Target, 6,7-dimethyl-8-ribityllumazine synthase from Buchnera aphidicola subsp. Acyrthosiphon pisum: MNIIQSGITAENSSIAIIIARFNEFINKNLLLGALDTLKRIGQVHEENILKIYVPGTYEIPTIASYIAKSGKYDAIIAIGTIIKGQTDHFKYIANDTSSSLSRISTQYFLPITLGILTTKNIEQSIERSGTKMGNKGSDAALAALEMINVMKKLKKVIYY

Starting design, a 68-residue minibinder: MTELQKIAADMQSEFENAKNKKEWYAALGKAQRLFAAFDEDSNAYITEALDLAAVQAKRLMEIKAMEQ

Predicted structure:
Amino acid sequence: MNIIQSGITAENSSIAIIIARFNEFINKNLLLGALDTLKRIGQVHEENILKIYVPGTYEIPTIASYIAKSGKYDAIIAIGTIIKGQTDHFKYIANDTSSSLSRISTQYFLPITLGILTTKNIEQSIERSGTKMGNKGSDAALAALEMINVMKKLKKVIYY
Amino acid sequence: MTELQKIAADMQSEFENAKNKKEWYAALGKAQRLFAAFDEDSNAYITEALDLAAVQAKRLMEIKAMEQ
Repeated sequence: MNIIQSGITAENSSIAIIIARFNEFINKNLLLGALDTLKRIGQVHEENILKIYVPGTYEIPTIASYIAKSGKYDAIIAIGTIIKGQTDHFKYIANDTSSSLSRISTQYFLPITLGILTTKNIEQSIERSGTKMGNKGSDAALAALEMINVMKKLKKVIYY
Repeated sequence: MTELQKIAADMQSEFENAKNKKEWYAALGKAQRLFAAFDEDSNAYITEALDLAAVQAKRLMEIKAMEQ
């Protein structure tokens, strides 16, 4: 029985972070959580991290597709916040974004992890973006680090 | 203490002492202005800003509970 399981250090990996500016205060806290995790836990070098700002969460998949097609990055972290009442279409935007990113990830065999909050109000977003017990950006970064290493091991098993 | 550490400690106290949402959001604006002078990609900034974010969230939840 072959088992693929790996740690979370990825010091030579290149990671792109796509950050929505809409709800910038919340998204910055998510970004800081992701950066802390990548640098402190993943030991990722700062020069191997690309930050790309887009107007809102809806615009993330276009940039993700461009980055994934380039083949130059080992993972993408998507950061955004969608709050009920700030848009009439918040569930549509959340579902469309998640589905589009999943499709890009499977199309290019590239880990894309979601640090995207979908919440009822801004207070819930604040609670989930900087507390000791939870930062969705940090969680997305941890998942990206693990998937980078899982993909590297899987490729070796399949292609030697 | 570094200048950033001193600012962060002062802001933590301001959030902890905020009595309502108006004071809490005023402290938020002040923190944003003061932190803007520092390199947001540095490890020092990330550490202090995340520590402050935890205090911000905790106090906001306390204020919300008092206003029920």

The site was mostly helical, with hydrophobic surface at target Phe25, Leu32, Leu35 and Ile126. The binder laid its second and third helices across it. The loop between them faced target Lys28, Lys39, Glu46 and Lys51, while their far ends met target Glu123 and Glu127. Binding was never measured; all structures and outcomes here were computed.

## Trial 1: positions 50 and 57

The thing to know about Leu50Phe with Ala57Ser is that the pair greatly weakened the predicted interaction relative to the starting design, the first reference. In the binder's third helix, Leu50 had rested against target Leu32, Gly33 and Asp36, and Ala57 against target Ile126. The variant could not be placed reliably. A crowded ring or a hydroxyl facing hydrophobic surface may have been responsible.

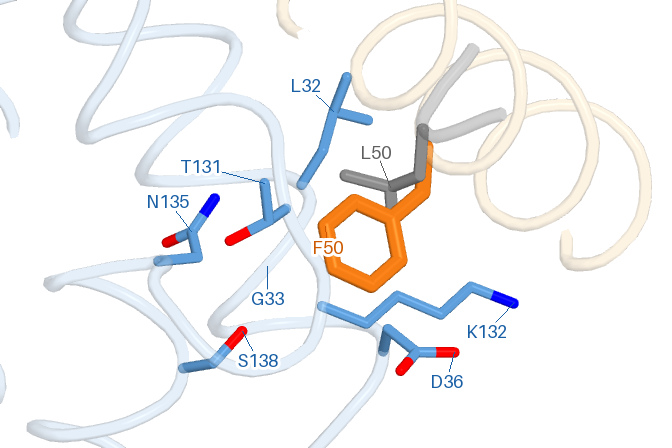
Leu50Phe near target Leu32, Gly33 and Asp36, with the old side chain gray, the new one orange and target residues blue. Each close-up shows one of several predicted models, with close polar atoms joined by dashes; the discussion ignores those that don't recur across predictions.

## Trial 2: positions 34 and 49

Leu34Gly and Ala49Gly gave what was predicted to be a better binder, which became the reference. Binder position 34, in the second helix, had no lasting target contact, and position 49, in the third, only grazed target Leu32 before and after. Binder Glu40 gained a salt bridge to target Lys51, perhaps through a small shift in seating; the substituted residues' own contacts did not explain the gain.

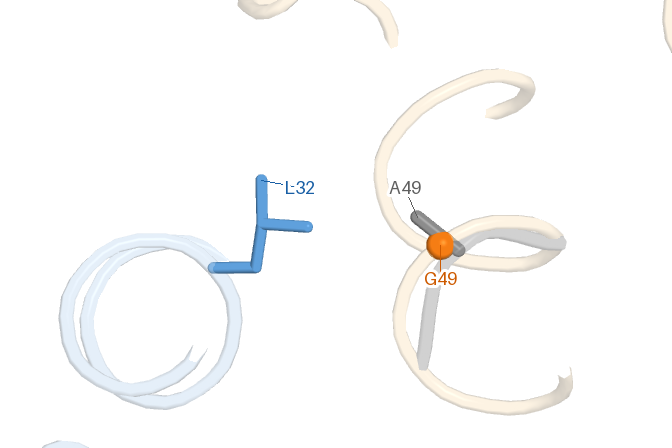
Ala49Gly beside target Leu32.

## Trial 3: positions 11, 28, 31 and 43

Met11Val, Leu28Val, Ala31Tyr and Asn43Asp were evaluated together, and the result was modelled as a tighter binder than the reference. At the start of the binder's third helix, Asp43 turned a hydrogen bond with target Lys39 into a salt bridge, a plausible contributor. Binder Val28 kept the contact with target Phe25, Tyr31 newly brushed target Asn29 and Leu32, and Val11 stayed off the interface. All four were carried forward.

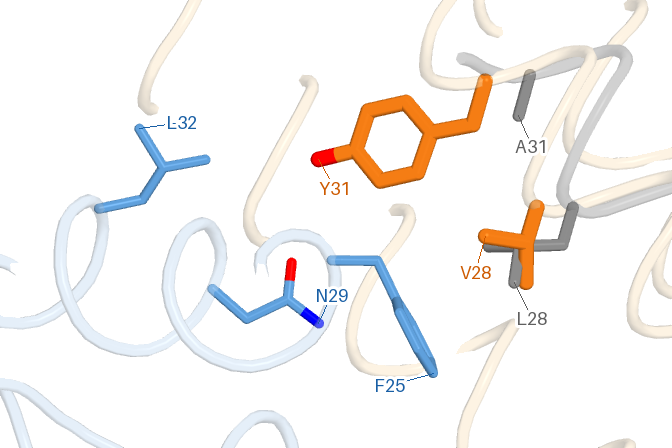
Leu28Val and Ala31Tyr with target Phe25, Asn29 and Leu32.

## Trial 4: positions 41 and 43

Predicted affinity for the variant with Asp41Tyr and Asp43Tyr went down sharply. The binder's Asp41, in the loop, had paired with target Lys51, and its Asp43 with target Lys39. No dependable binding mode emerged, probably because bulky neutral rings had replaced both charged partners. The reference stood.

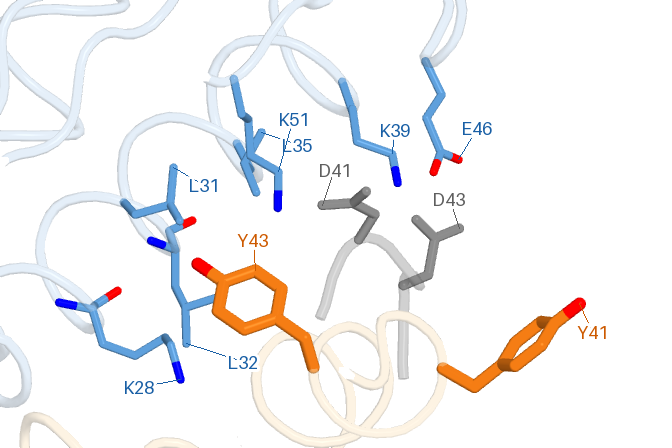
Asp41Tyr and Asp43Tyr laid onto the earlier design's pose, near target Lys39, Glu46 and Lys51.

## Trial 5: positions 28, 43 and 53

Val28Ile, Asp43Tyr and Ala53Thr made the design bind far worse in the prediction, and were dropped. Its position on the target became uncertain. Tyrosine again removed the charge facing target Lys39, while isoleucine and threonine added bulk where the binder had met target Phe25 and Asn29, respectively. Any of the three could have contributed.

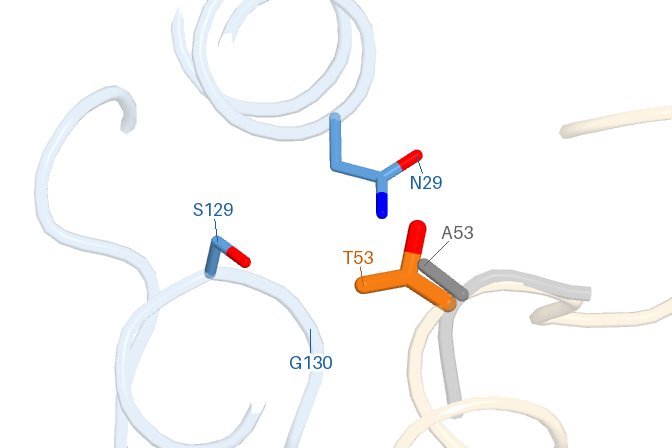
Ala53Thr laid onto the earlier design's pose, with target Asn29, Ser129 and Gly130.

## Trial 6: positions 41, 49 and 53

Together, Asp41His, Gly49Met and Ala53Ser greatly weakened the computed interaction, leaving the reference unchanged. Binder His41 traded the salt bridge to target Lys51 for a hydrogen bond and packing. Binder Met49 pressed on target Leu32, and position 53 moved from target Asn29 to a hydrogen bond with the backbone of target Gly130. Despite the new contacts, larger side chains may have kept the third helix from seating well.

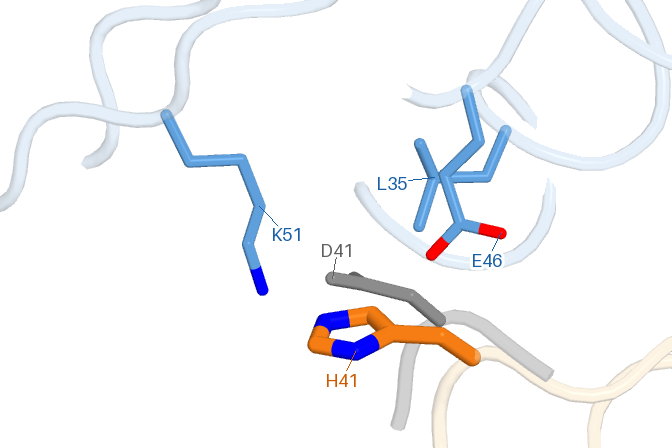
Asp41His with target Leu35, Glu46 and Lys51.

## Trial 7: positions 28 and 61

Val28His and Met61Lys gave what was expected to be a poorer binder than the reference, and neither was kept. Binder His28 still met target Phe25, though with a more polar side chain. Binder Met61 had lain against target Glu123 and Glu127, whereas lysine hardly reached Glu127. Packing was thus lost with no salt bridge in return, a possible cause of the decline.

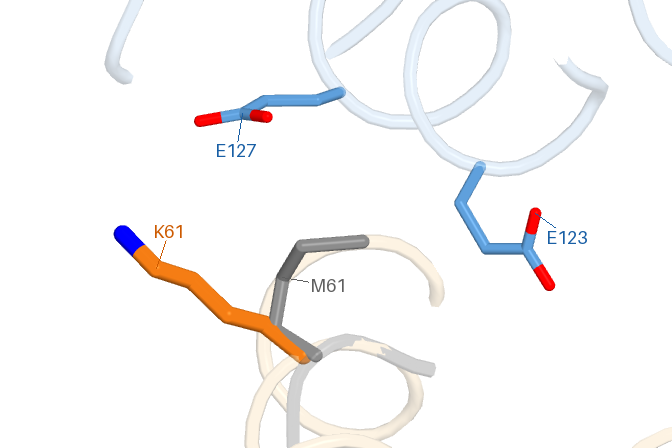
Met61Lys with target Glu123 and Glu127.

## Trial 8: positions 32 and 45

Gln32Val and Tyr45Trp were evaluated next, and the result was predicted to be a much looser binder. Binder Trp45 still covered target Leu32 but lost tyrosine's hydrogen bond to target Lys28, whose salt bridge with binder Glu40 also disappeared. Those polar losses may have outweighed the closer fit of binder Val32 against target Phe25. The reference was retained.

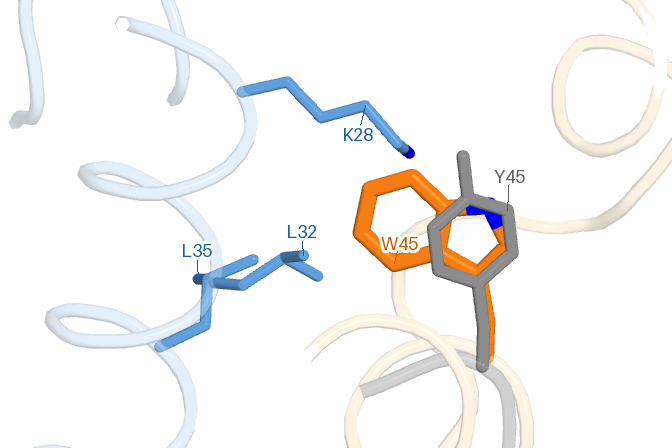
Tyr45Trp with target Lys28, Leu32 and Leu35.

## Trial 9: positions 24, 41 and 56

Predicted affinity for the Trp24Phe, Asp41Ser and Gln56Ala variant went up, making it the reference. Binder Ser41 held target Lys51 by a hydrogen bond instead of a salt bridge, and removed a negative charge beside target Glu46, plausibly easing repulsion. Binder Phe24 kept target Ile126 but released Phe25, and binder Ala56 gave up a hydrogen bond to target Asn29. The binder's Tyr25 and Tyr31 settled onto target Ile126 and Phe25, respectively. No substitution could be credited alone.

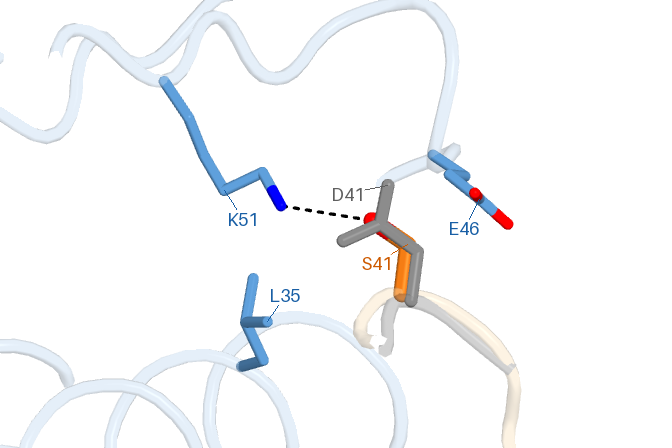
Asp41Ser with target Leu35, Glu46 and Lys51.

## Trial 10: positions 42 and 56

Ser42His and Ala56Trp made the design bind far worse as modelled, and were discarded. Binder loop position 42 lost its faint contact with target Lys39. Binder Trp56 reached across target Phe25 and Asn29, while binder Ala53 came away from Asn29, suggesting that the large ring displaced the neighbouring helical turn.

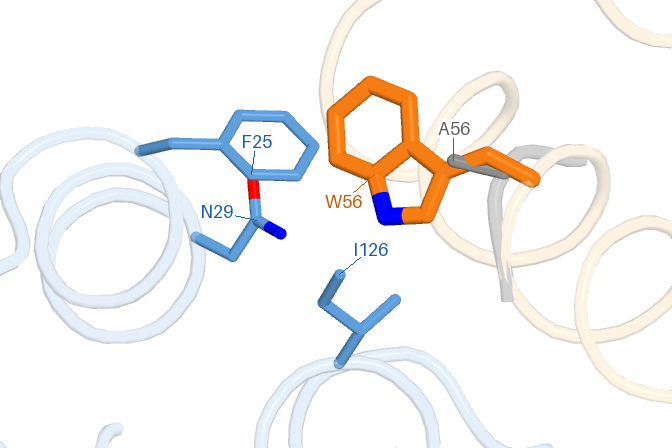
Ala56Trp with target Phe25, Asn29 and Ile126.

## Trial 11: positions 24 and 56

The thing to know about Phe24Leu with Ala56Met is that it weakened the predicted interaction. Binder Leu24 no longer reached target Ile126. Binder Met56 engaged both that residue and target Phe25, but binder Ala57 lost contact with target Gly130. Bulk at position 56 again seemed to cost a neighbour its contact, although the missing ring could equally have mattered. Neither was kept.

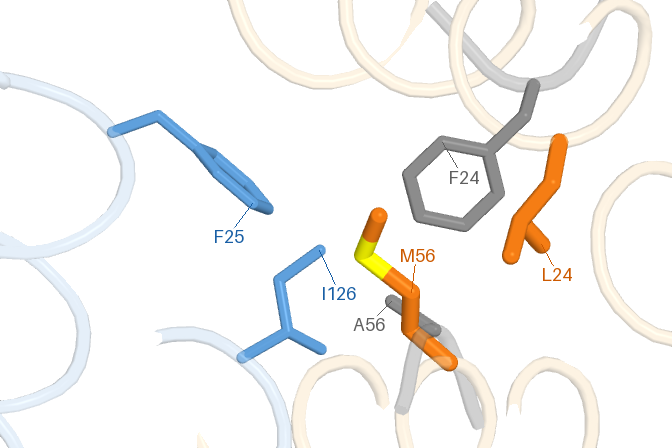
Ala56Met and Phe24Leu with target Phe25 and Ile126.

## Trial 12: positions 41 and 60

Ser41Ala and Leu60Arg gave a poorer predicted binder, so the reference stayed. Binder Ala41 kept the backbone hydrogen bond to target Lys39 but had no hydroxyl for target Lys51. Binder Arg60 formed a salt bridge with target Glu123 as binder Lys21 lost its own, so the new charge apparently just replaced an existing partner.

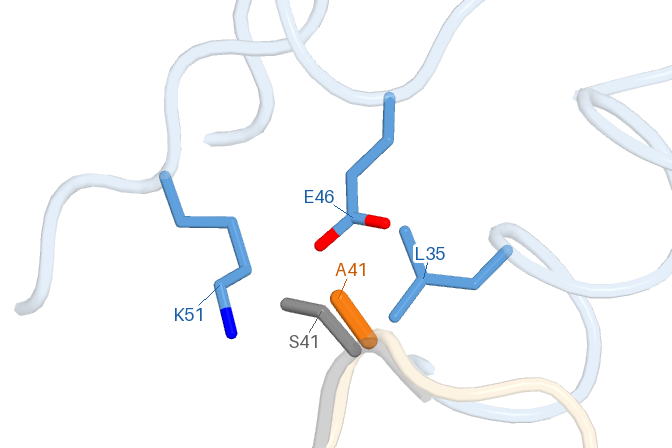
Ser41Ala with target Leu35, Glu46 and Lys51.

## Trial 13: positions 50, 61 and 64

Leu50Trp, Met61Ser and Lys64Arg were evaluated together, and the result was computed to bind much more loosely than the reference. Binder Trp50 reached target Lys132 and Asn135 but abandoned target Leu32. The binder's Ser61 and Arg64 formed a hydrogen bond and a salt bridge, respectively, with target Glu127. These may have been poor compensation for the packing of leucine and methionine. None was adopted.

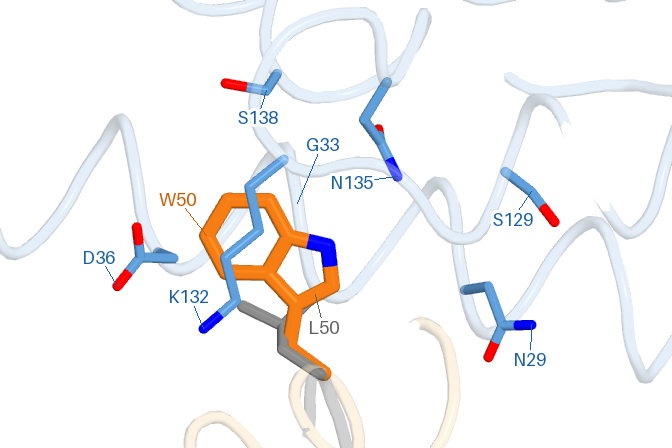
Leu50Trp with target Gly33, Asp36, Lys132 and Asn135.

## Trial 14: positions 31, 41, 46 and 56

Predicted affinity for the Tyr31Met, Ser41Asp, Ile46Phe and Ala56Met variant fell steeply, and it was set aside. Binder Asp41 regained the salt bridge to target Lys51 but lost the backbone hydrogen bond to target Lys39, while binder Glu40 lost its bonds to target Lys51 and Tyr53. Binder Met31 still met target Phe25, and the binder's Phe46 and Met56 added hydrophobic contacts. Disruption of the loop's polar network was a plausible explanation.

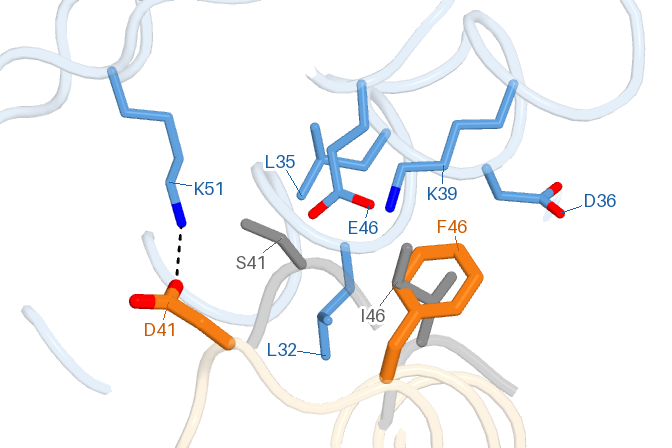
Ile46Phe and Ser41Asp with target Leu32, Leu35, Asp36, Lys39, Glu46 and Lys51.

## Trial 15: positions 46 and 53

Ile46Tyr and Ala53Asn made predicted binding far worse, and the reference held. Binder Ile46 had fitted against target Leu35 and Asp36, and binder Ala53 against target Asn29. Both replacements were larger and more polar, perhaps too much for this helix face, but there was no trustworthy complex to inspect.

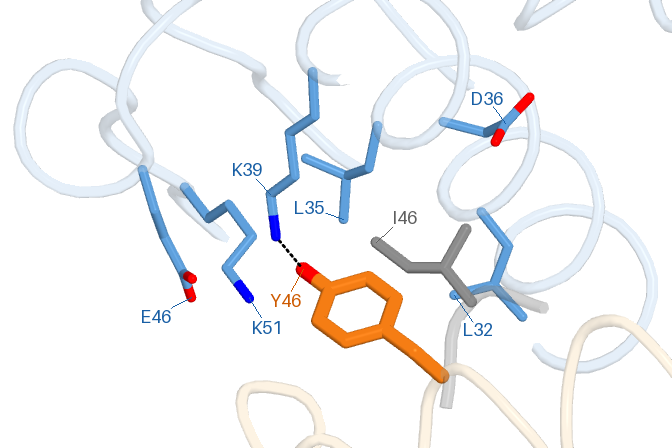
Ile46Tyr near target Leu32, Leu35 and Asp36.

## Trial 16: positions 30 and 51

Together, Lys30Asn and Asp51Asn strengthened the modelled interaction and were carried forward. Neither binder position, in the second and third helices respectively, touched the target consistently before or after. Binder Ala54 gained a contact with target Lys132, but the contacts did not show why removing these charges helped.

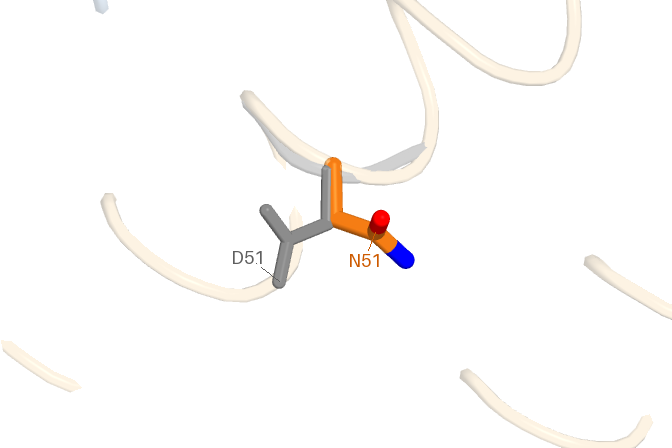
Asp51Asn, with no target residue close enough to be drawn.

## Trial 17: positions 41 and 60

Ser41Glu and Leu60Phe gave what was expected to be a much poorer binder, and were not kept. In the current reference, binder Ser41 hydrogen-bonded to target Glu46. Glutamate put a like charge there, probably a liability despite its salt bridge to target Lys51. Binder Phe60 kept leucine's contacts with target Glu123 and Ile126, but binder Tyr25 lost its hold on the latter.

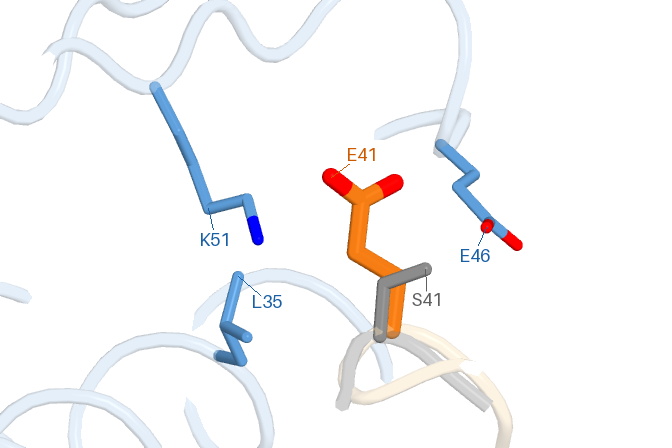
Ser41Glu with target Leu35, Glu46 and Lys51.

## Trial 18: positions 24, 31, 43 and 49

Phe24Trp, Tyr31Gly, Asp43Ser and Gly49Tyr were evaluated together, and the result was predicted to bind much more loosely than the reference. Binder Trp24 still met target Ile126, but Gly31 lost target Phe25 and Ser43 lost the salt bridge to target Lys39. Binder Tyr49 lay against target Lys28 and Leu32, while binder Ile46 left target Leu35. Lost anchors and added bulk may both have contributed, and none of the four was kept.

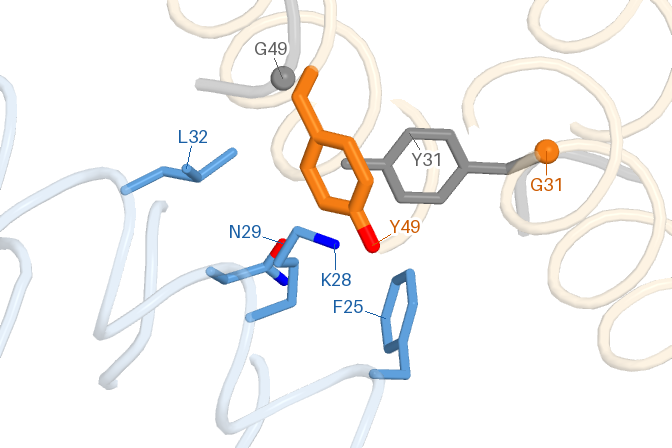
Gly49Tyr and Tyr31Gly with target Phe25, Lys28, Asn29 and Leu32.

## What this target wanted

The best design came from trial 16 and was predicted to bind far better than the start, with a confidently modelled interface. It carried Met11Val, Trp24Phe, Leu28Val, Lys30Asn, Ala31Tyr, Leu34Gly, Asp41Ser, Asn43Asp, Ala49Gly, Asp51Asn and Gln56Ala.

Final sequence: MTELQKIAADVQSEFENAKNKKEFYAAVGNYQRGFAAFDESSDAYITEGLNLAAVAAKRLMEIKAMEQ

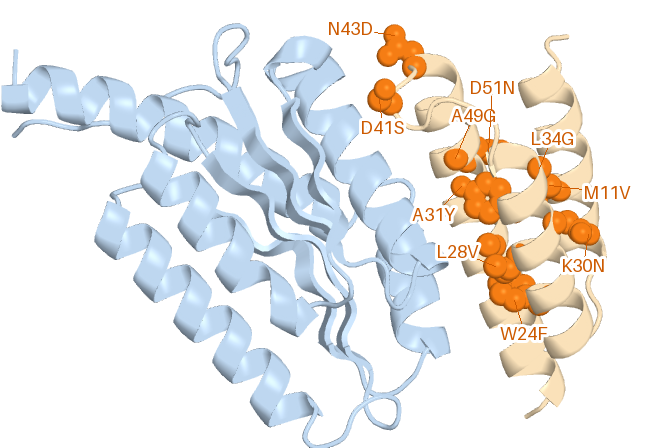
The final complex, with the target pale blue, the binder pale orange and side chains that differ from the start as orange spheres.

Substitutions always came in groups, so preferences at single positions remained inferences. The predictions favored hydrophobic cover for target Phe25 and Ile126, supplied chiefly by binder Phe24, Tyr25, Val28, Tyr31 and Leu60. They also favored aliphatic side chains at binder positions 46 and 50, over target Leu32, Leu35 and Asp36, with glycine or alanine at binder positions 49, 53, 56 and 57.

Around the loop, the favored arrangement paired binder Glu40 and Asp43 with the target's lysines, kept binder Tyr45 hydrogen-bonded to target Lys28, and placed a small, neutral hydroxyl at binder position 41 beside target Glu46. At the other end, binder Lys21 paired with target Glu123, and binder Met61 lay along target Glu123 and Glu127.

The predictions disfavored variants with aromatic rings at binder positions 46 or 50, added bulk at 49, 53 or 56, an acid or a ring at 41, no acid at 43, or a positive charge in place of the hydrophobic side chain at 60 or 61.